Changing an antibody Fv against a DUF3572 protein

The target is a DUF3572 domain-containing protein from Hyphomicrobiales: MRGKTTVLTVEGAEKIAISALIYVAGDDELCQRFLSLTGMTPQTLRTAAADPGFLSAVLDFVAAHEPTLTAFASHAGIQPGEVDSARHTLGGGNWERETA

The starting Fv, numbered sequentially along each chain: VH: DVQLQESGPSLVKPSQTLSLTCSVTGDSNFMSFWSWIRKFPGNRLEYMGYVLFTGITYYNPSLKSRISITRDTSKNQYYLDLNSVTTEDTATYYCANPGRGYWGQGTLVTVSA VL: DIVLTQSPATLSVTPGNSVSLSCRASQSVGRSLHWYQQKSHESPRLLIKYASTRLSGIPSRFRGRGRGTRFRLSINSVETEDFGMYFCQQIHLGRLTFGGGTKLEIK

All structures and binding outcomes here are computed rather than measured.

Problem 1. Heavy-chain Tyr102 has no steady target contact, while light-chain Ser32 hydrogen-bonds to the backbone of target His75. What do heavy-chain Y102F and light-chain S32D do together?

Solution. Predicted binding is about the same. Phe102 also stays clear of the target, and Asp32 keeps only the backbone-to-backbone bond, suggesting that the serine side chain matters little. The starting design remains the parent sequence, which only an improved variant replaces.

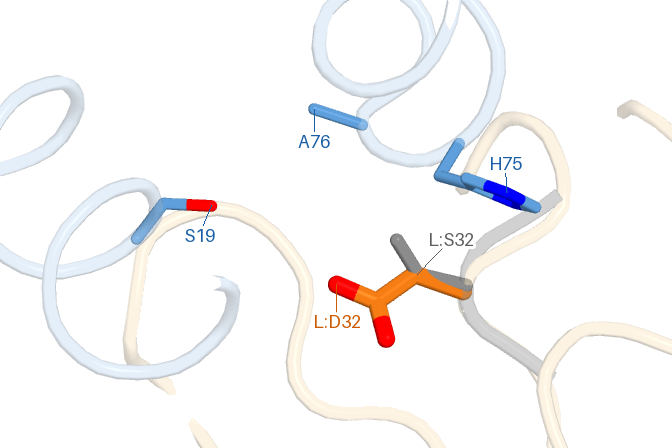
Light-chain S32D beside target His75 and Ala76, with the old side chain gray, the new one orange and target residues blue. Throughout, dashed lines are the polar contacts of just the one model drawn; a bond that most other predictions lack is treated as absent in the text.

Problem 2. Heavy-chain Phe30 rests against target Pro42, and heavy-chain Met31 against target Cys31, Phe34 and Leu35. What follows from F30I with M31F?

Solution. The modelled interaction gets stronger, and both changes are carried forward. The old contacts survive, both new residues reach target Leu45, and Phe31 adds target Ala25. The pair probably fills this hydrophobic patch more completely.

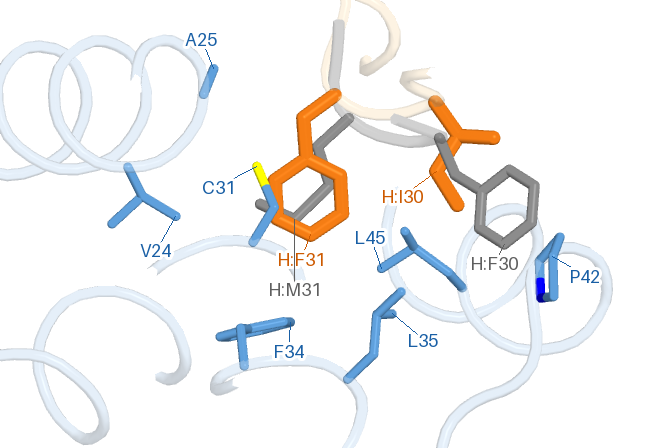
Heavy-chain F30I and M31F among target Cys31, Phe34, Leu35, Pro42 and Leu45.

Problem 3. Heavy-chain Ile56 touches target Ile18 and Leu55, and light-chain Leu93 touches target Ile16. How does a variant with I56H and L93M fare?

Solution. Predicted binding holds level, so the parent sequence stays. His56 keeps the same partners, Met93 adds target Lys15, and heavy-chain Leu52 settles against target Ile18. Both sites seem to tolerate other side chains of similar size.

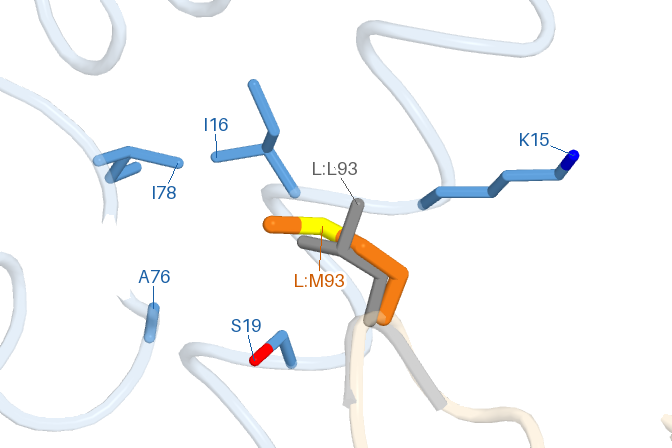
Light-chain L93M near target Lys15 and Ile16.

Problem 4. Heavy-chain Phe53 lies against target Leu21, Leu45, Ala49 and Phe54, while heavy-chain Gly99 grazes target Gly26. What is the effect of F53A and G99R?

Solution. The pair is predicted to destabilize the complex severely. Ala53 has no lasting contact, Arg99 meets target Ile22, and light-chain Lys49 loses its hydrogen bond to target Gly26. Removing the ring likely leaves a hydrophobic gap, though the bulky arginine may share the blame.

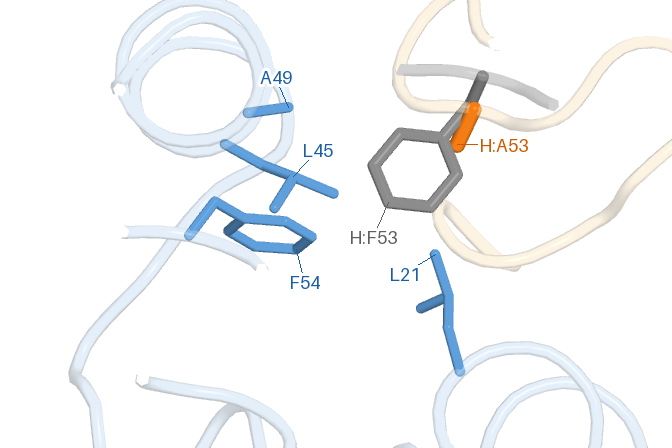
Heavy-chain F53A with target Leu21, Leu45, Ala49 and Phe54.

Problem 5. Heavy-chain Phe33 sits against target Ile22. What happens with F33P alone?

Solution. Predicted binding is much weaker. Pro33 only brushes target Ala25, and a new hydrogen bond from heavy-chain Thr73 to target Arg46 does not compensate. Proline removes the ring that covers Ile22 and may also distort the loop.

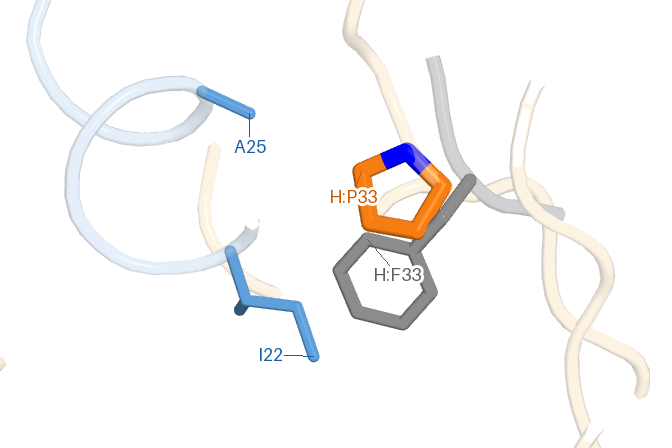
Heavy-chain F33P beside target Ile22 and Ala25.

Problem 6. Heavy-chain Asn29 skims target Ala25, Asp28 and Cys31. Light-chain Arg31 touches target His75 and bonds to it backbone to backbone, while light-chain Lys49 hydrogen-bonds to the backbone of target Gly26. What do N29L, R31Q and K49Q do?

Solution. The modelled interaction gets far weaker, and the Fv can no longer be placed reliably on the target. Disrupted polar contacts are a plausible cause, but no change can be singled out.

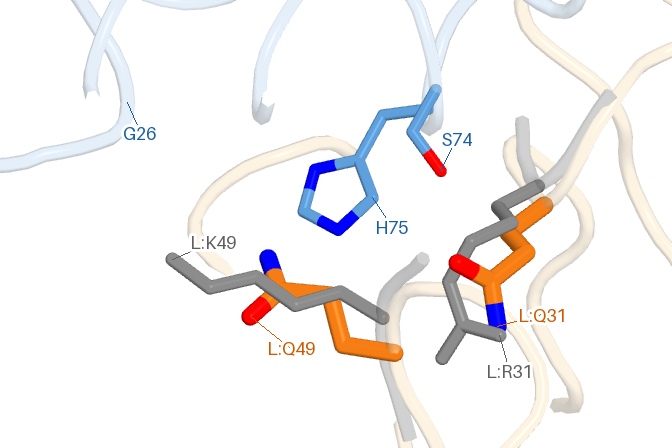
Light-chain R31Q and K49Q with target Gly26, Ser74 and His75.

Problem 7. Heavy-chain Ile56 contacts target Ile18 and Leu55, and light-chain Lys49 bonds to target Gly26. How do I56L and K49S compare with the parent sequence?

Solution. They are predicted to diminish binding. Leu56 keeps both partners, whereas Ser49 loses touch with the target. Serine is probably too short to reach the backbone that lysine binds, although the changes are not tested separately.

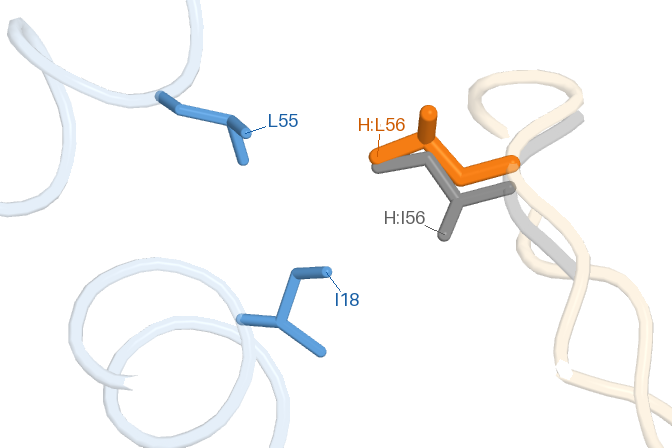
Heavy-chain I56L next to target Ile18 and Leu55.

Problem 8. Heavy-chain Phe31 meets target Ala25, Cys31, Phe34, Leu35 and Leu45, and light-chain Ile91 meets target Ile22. What comes of F31M with I91D?

Solution. Predicted binding is weaker. Met31 gives up Ala25 and Leu45, and Asp91 hardly reaches Ile22. Both thinner packing and a charge beside a hydrophobic residue could contribute.

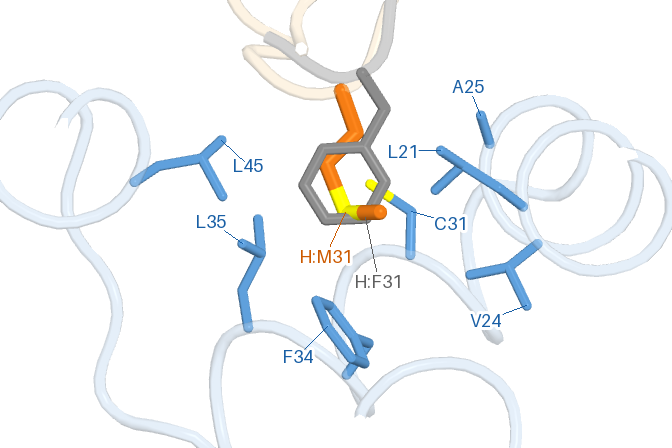
Heavy-chain F31M among target Ala25, Cys31, Phe34, Leu35 and Leu45.

Problem 9. Heavy-chain Ile30 touches target Pro42 and Leu45, heavy-chain Phe31 occupies the patch around target Phe34, and light-chain Gly94 grazes target Ile18, Ser19 and Ile22. What do I30F, F31M and G94L do?

Solution. This variant is predicted to destabilize the complex. Phe30 loses Leu45, and Met31 loses target Ala25. Leu94 gains a firmer contact with Ile18, but light-chain Leu93 leaves target Ile16. Undoing the earlier heavy-chain gain likely accounts for some of the decline.

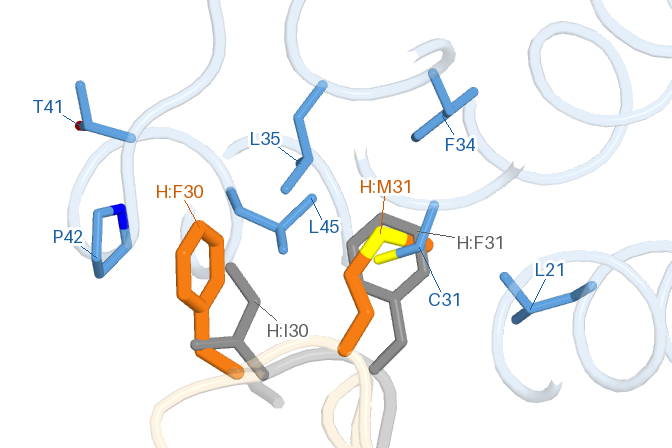
Heavy-chain I30F and F31M with target Phe34, Leu35, Pro42 and Leu45.

Problem 10. Heavy-chain Ile30 and Phe53 both touch target Leu45, while light-chain Tyr50 lies against target Tyr23 and His75. What is the result of heavy-chain I30W and F53W with light-chain Y50I?

Solution. Predicted binding is far weaker, and no dependable bound arrangement emerges. The tryptophans may crowd each other, or isoleucine may be a poor substitute for tyrosine against the target's rings.

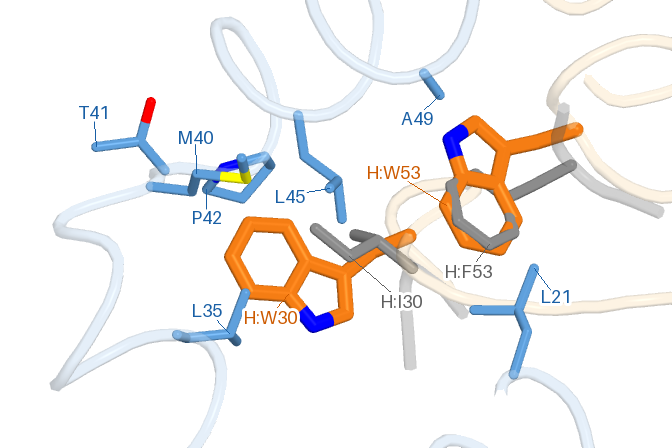
Heavy-chain I30W and F53W near target Leu21, Pro42, Leu45 and Ala49.

Problem 11. Heavy-chain Ile30 covers target Pro42 and Leu45, and light-chain Leu93 covers target Ile16. How does the Fv respond to I30S and L93G?

Solution. The changes are predicted to diminish binding sharply, leaving its position on the target uncertain. Each removes a hydrophobic side chain, so lost packing is a reasonable explanation.

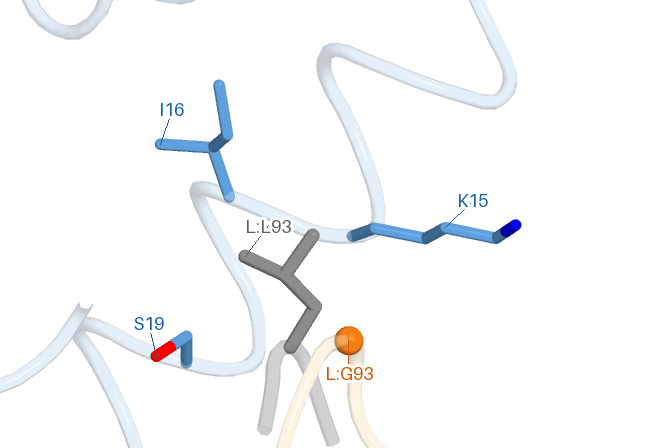
Light-chain L93G, laid onto the parent's pose, near target Lys15, Ile16 and Ser19.

Problem 12. Heavy-chain Arg100 forms a salt bridge with target Asp28. What does R100N do?

Solution. The modelled interaction gets weaker. Asn100 makes only glancing contact with target Ala25, Gly26 and Asp28. Being shorter and neutral, it presumably lacks both the reach and the charge that suit this acidic spot.

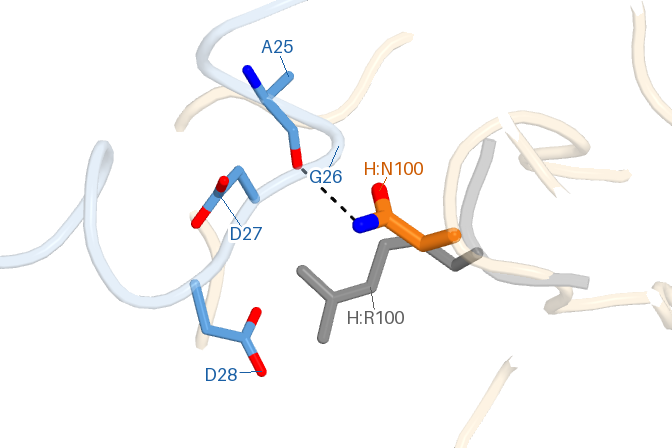
Heavy-chain R100N beside target Ala25, Gly26, Asp27 and Asp28.

Problem 13. Heavy-chain Phe31 sits by target Cys31 and Phe34, heavy-chain Thr54 touches target Ala49 and Phe54, and light-chain Tyr50 touches target Tyr23 and His75. What follows from heavy-chain F31V and T54F with light-chain Y50N?

Solution. Together they are predicted to destabilize the complex greatly, and the binding geometry becomes unreliable. Removing aromatic rings could leave gaps, while the new ring may not fit where threonine does. These effects cannot be separated.

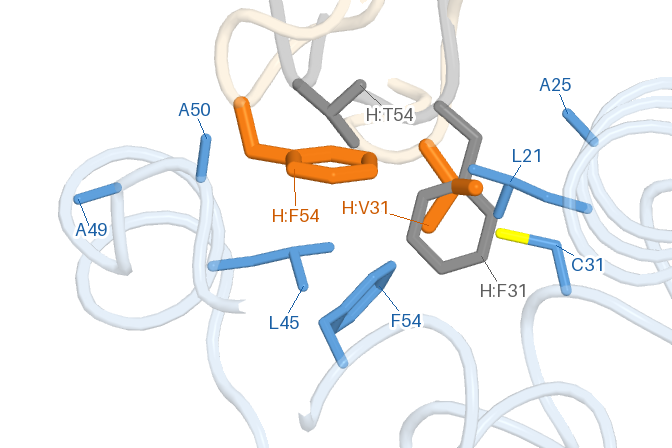
Heavy-chain F31V and T54F with target Ala25, Cys31, Leu45, Ala49 and Phe54.

Problem 14. Heavy-chain Leu52 lightly touches target Ile18, Leu21 and Ile22. What is the effect of L52F?

Solution. It is predicted to boost binding and joins the parent sequence. Phe52 presses against target Leu21 and Phe54. Heavy-chain Phe53 gives up those residues and target Ala49 but gains target Arg46, while heavy-chain Phe33 adds target Leu21 and Ala25. The larger ring appears to fill spare room and let its neighbors repack.

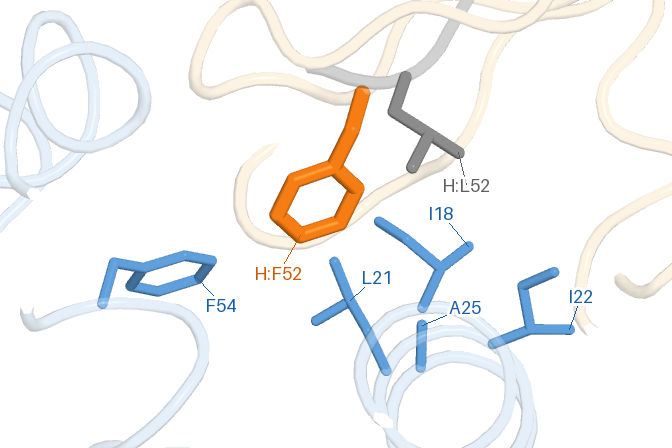
Heavy-chain L52F among target Ile18, Leu21, Ile22 and Phe54.

Problem 15. Heavy-chain Phe31 now contacts target Leu21, Val24, Ala25, Cys31, Phe34 and Leu35. What does F31M do by itself?

Solution. Predicted binding is much weaker. Met31 retains only Cys31, Phe34 and Leu35. Heavy-chain Phe33 also loses Leu21 and Ala25, and heavy-chain Phe52 trades target Phe54 for Ile22. This variant isolates the value of Phe31, whose broad ring seems to support the surrounding aromatic cluster.

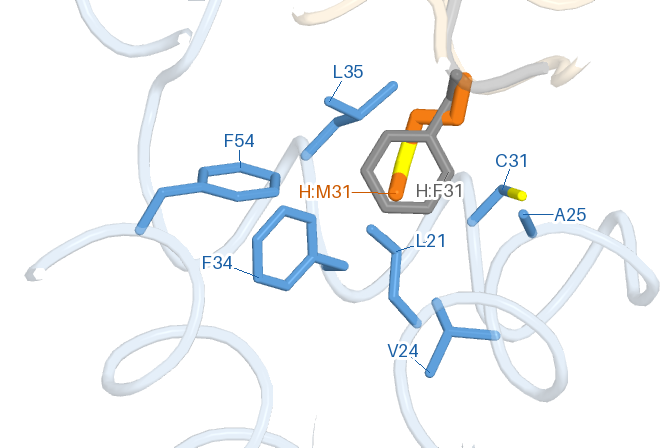
Heavy-chain F31M with target Leu21, Val24, Ala25, Cys31, Phe34 and Leu35.

Problem 16. Heavy-chain Tyr50 makes faint contact with target Ile18 and Ile22. How does Y50G fare?

Solution. The modelled interaction gets far weaker. Gly50 has no steady contact, and heavy-chain Phe52 picks up Ile18 and Ile22. Heavy-chain Phe31 and Phe33 both lose target Leu21, with Phe31 also leaving target Val24. The tyrosine probably braces the neighboring rings, a role its own contacts understate.

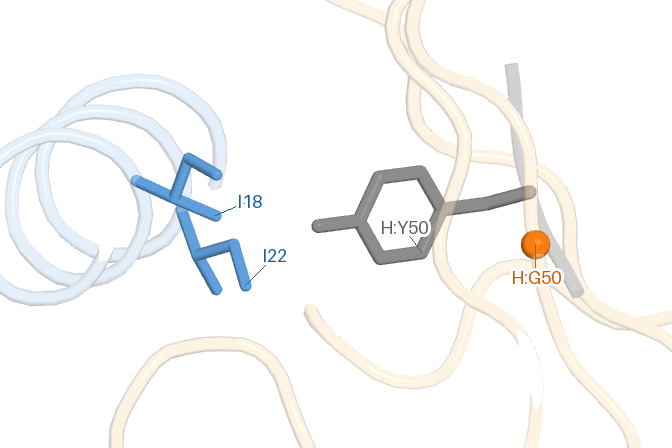
Heavy-chain Y50G near target Ile18 and Ile22.

Problem 17. Heavy-chain Pro98 has no steady target contact, light-chain Val29 brushes target His75 and Ala76, and light-chain Leu93 now touches target Lys15 and Ile16. What do P98V, V29I and L93M do?

Solution. This variant is predicted to stabilize the complex and becomes the parent sequence. Val98 grazes target Ile22, and heavy-chain Arg100 gains contact with target Gly26. Ile29 and Met93 keep their predecessors' partners. These small shifts do not clearly explain the gain or show which change supplies it.

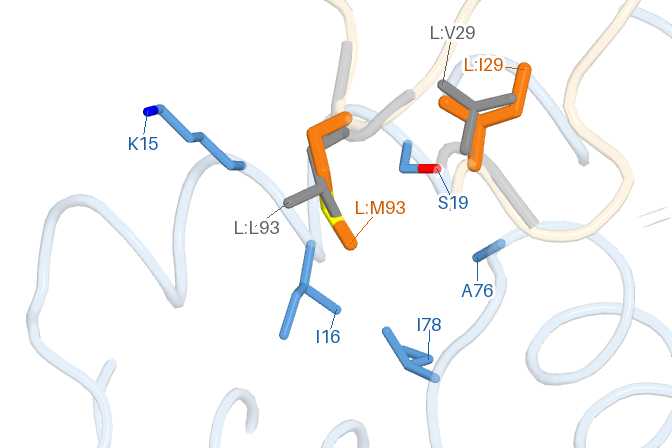
Light-chain V29I and L93M with target Lys15, Ile16 and Ala76.

Problem 18. Heavy-chain Phe52 lies against target Leu21 and Phe54. What happens with F52L in this parent sequence?

Solution. The change is predicted to diminish binding and is dropped. Leu52 only skims target Ile18 and Leu21, while heavy-chain Phe53 returns to target Leu21, Ala49 and Phe54. Heavy-chain Thr54 loses target Leu45, and heavy-chain Ile56 loses target Phe54. Leucine again appears too small for this site.

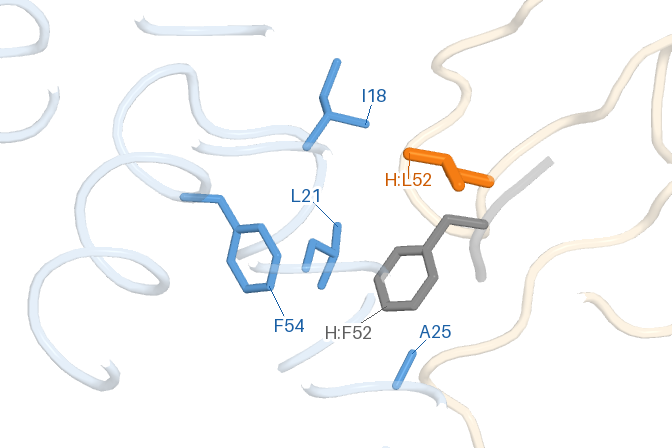
Heavy-chain F52L beside target Ile18, Leu21 and Phe54.

The best design is variant 17, which carries heavy-chain F30I, M31F, L52F and P98V with light-chain V29I and L93M. Its predicted binding is far stronger than the starting design's, and its interface is modelled with confidence.

Its sequence is: VH: DVQLQESGPSLVKPSQTLSLTCSVTGDSNIFSFWSWIRKFPGNRLEYMGYVFFTGITYYNPSLKSRISITRDTSKNQYYLDLNSVTTEDTATYYCANVGRGYWGQGTLVTVSA VL: DIVLTQSPATLSVTPGNSVSLSCRASQSIGRSLHWYQQKSHESPRLLIKYASTRLSGIPSRFRGRGRGTRFRLSINSVETEDFGMYFCQQIHMGRLTFGGGTKLEIK

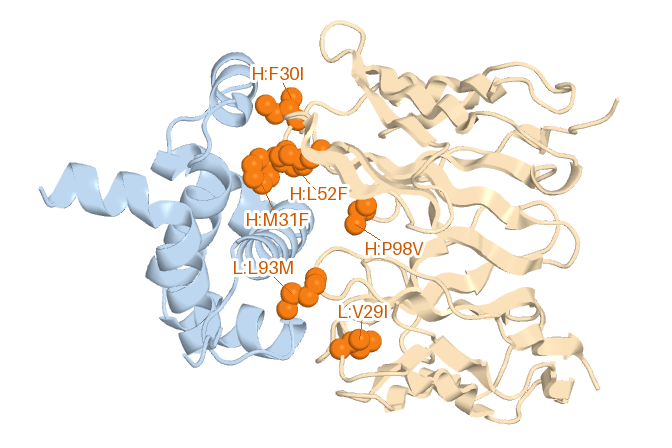
The whole final complex, with the target pale blue, the Fv pale orange and side chains that differ from the start as orange spheres.

The predictions favor a cluster of heavy-chain aromatic rings against the target's hydrophobic helices. Single changes support Phe31 over target Val24, Ala25, Cys31, Phe34 and Leu35, Phe33 over target Ile22, and Phe52 over target Leu21 and Phe54, with heavy-chain Tyr50 as a likely brace. Combined changes suggest keeping heavy-chain Ile30 and Phe53 near target Pro42 and Leu45.

Around this core, the predictions favor the long, positive heavy-chain Arg100 near target Gly26 and Asp28, although its salt bridge is not a steady feature of the final model. With less certainty, they favor light-chain Lys49 reaching the backbone of target Gly26, light-chain Tyr50 against target Tyr23 and His75, and leucine or methionine at light-chain position 93 beside target Ile16.

The main thing to avoid is shrinking the core rings or replacing one with proline. Extra bulk is not automatically useful either, since the variants with tryptophans at heavy-chain positions 30 and 53, or phenylalanine at heavy-chain position 54, have much weaker predicted binding, though each carries other changes too.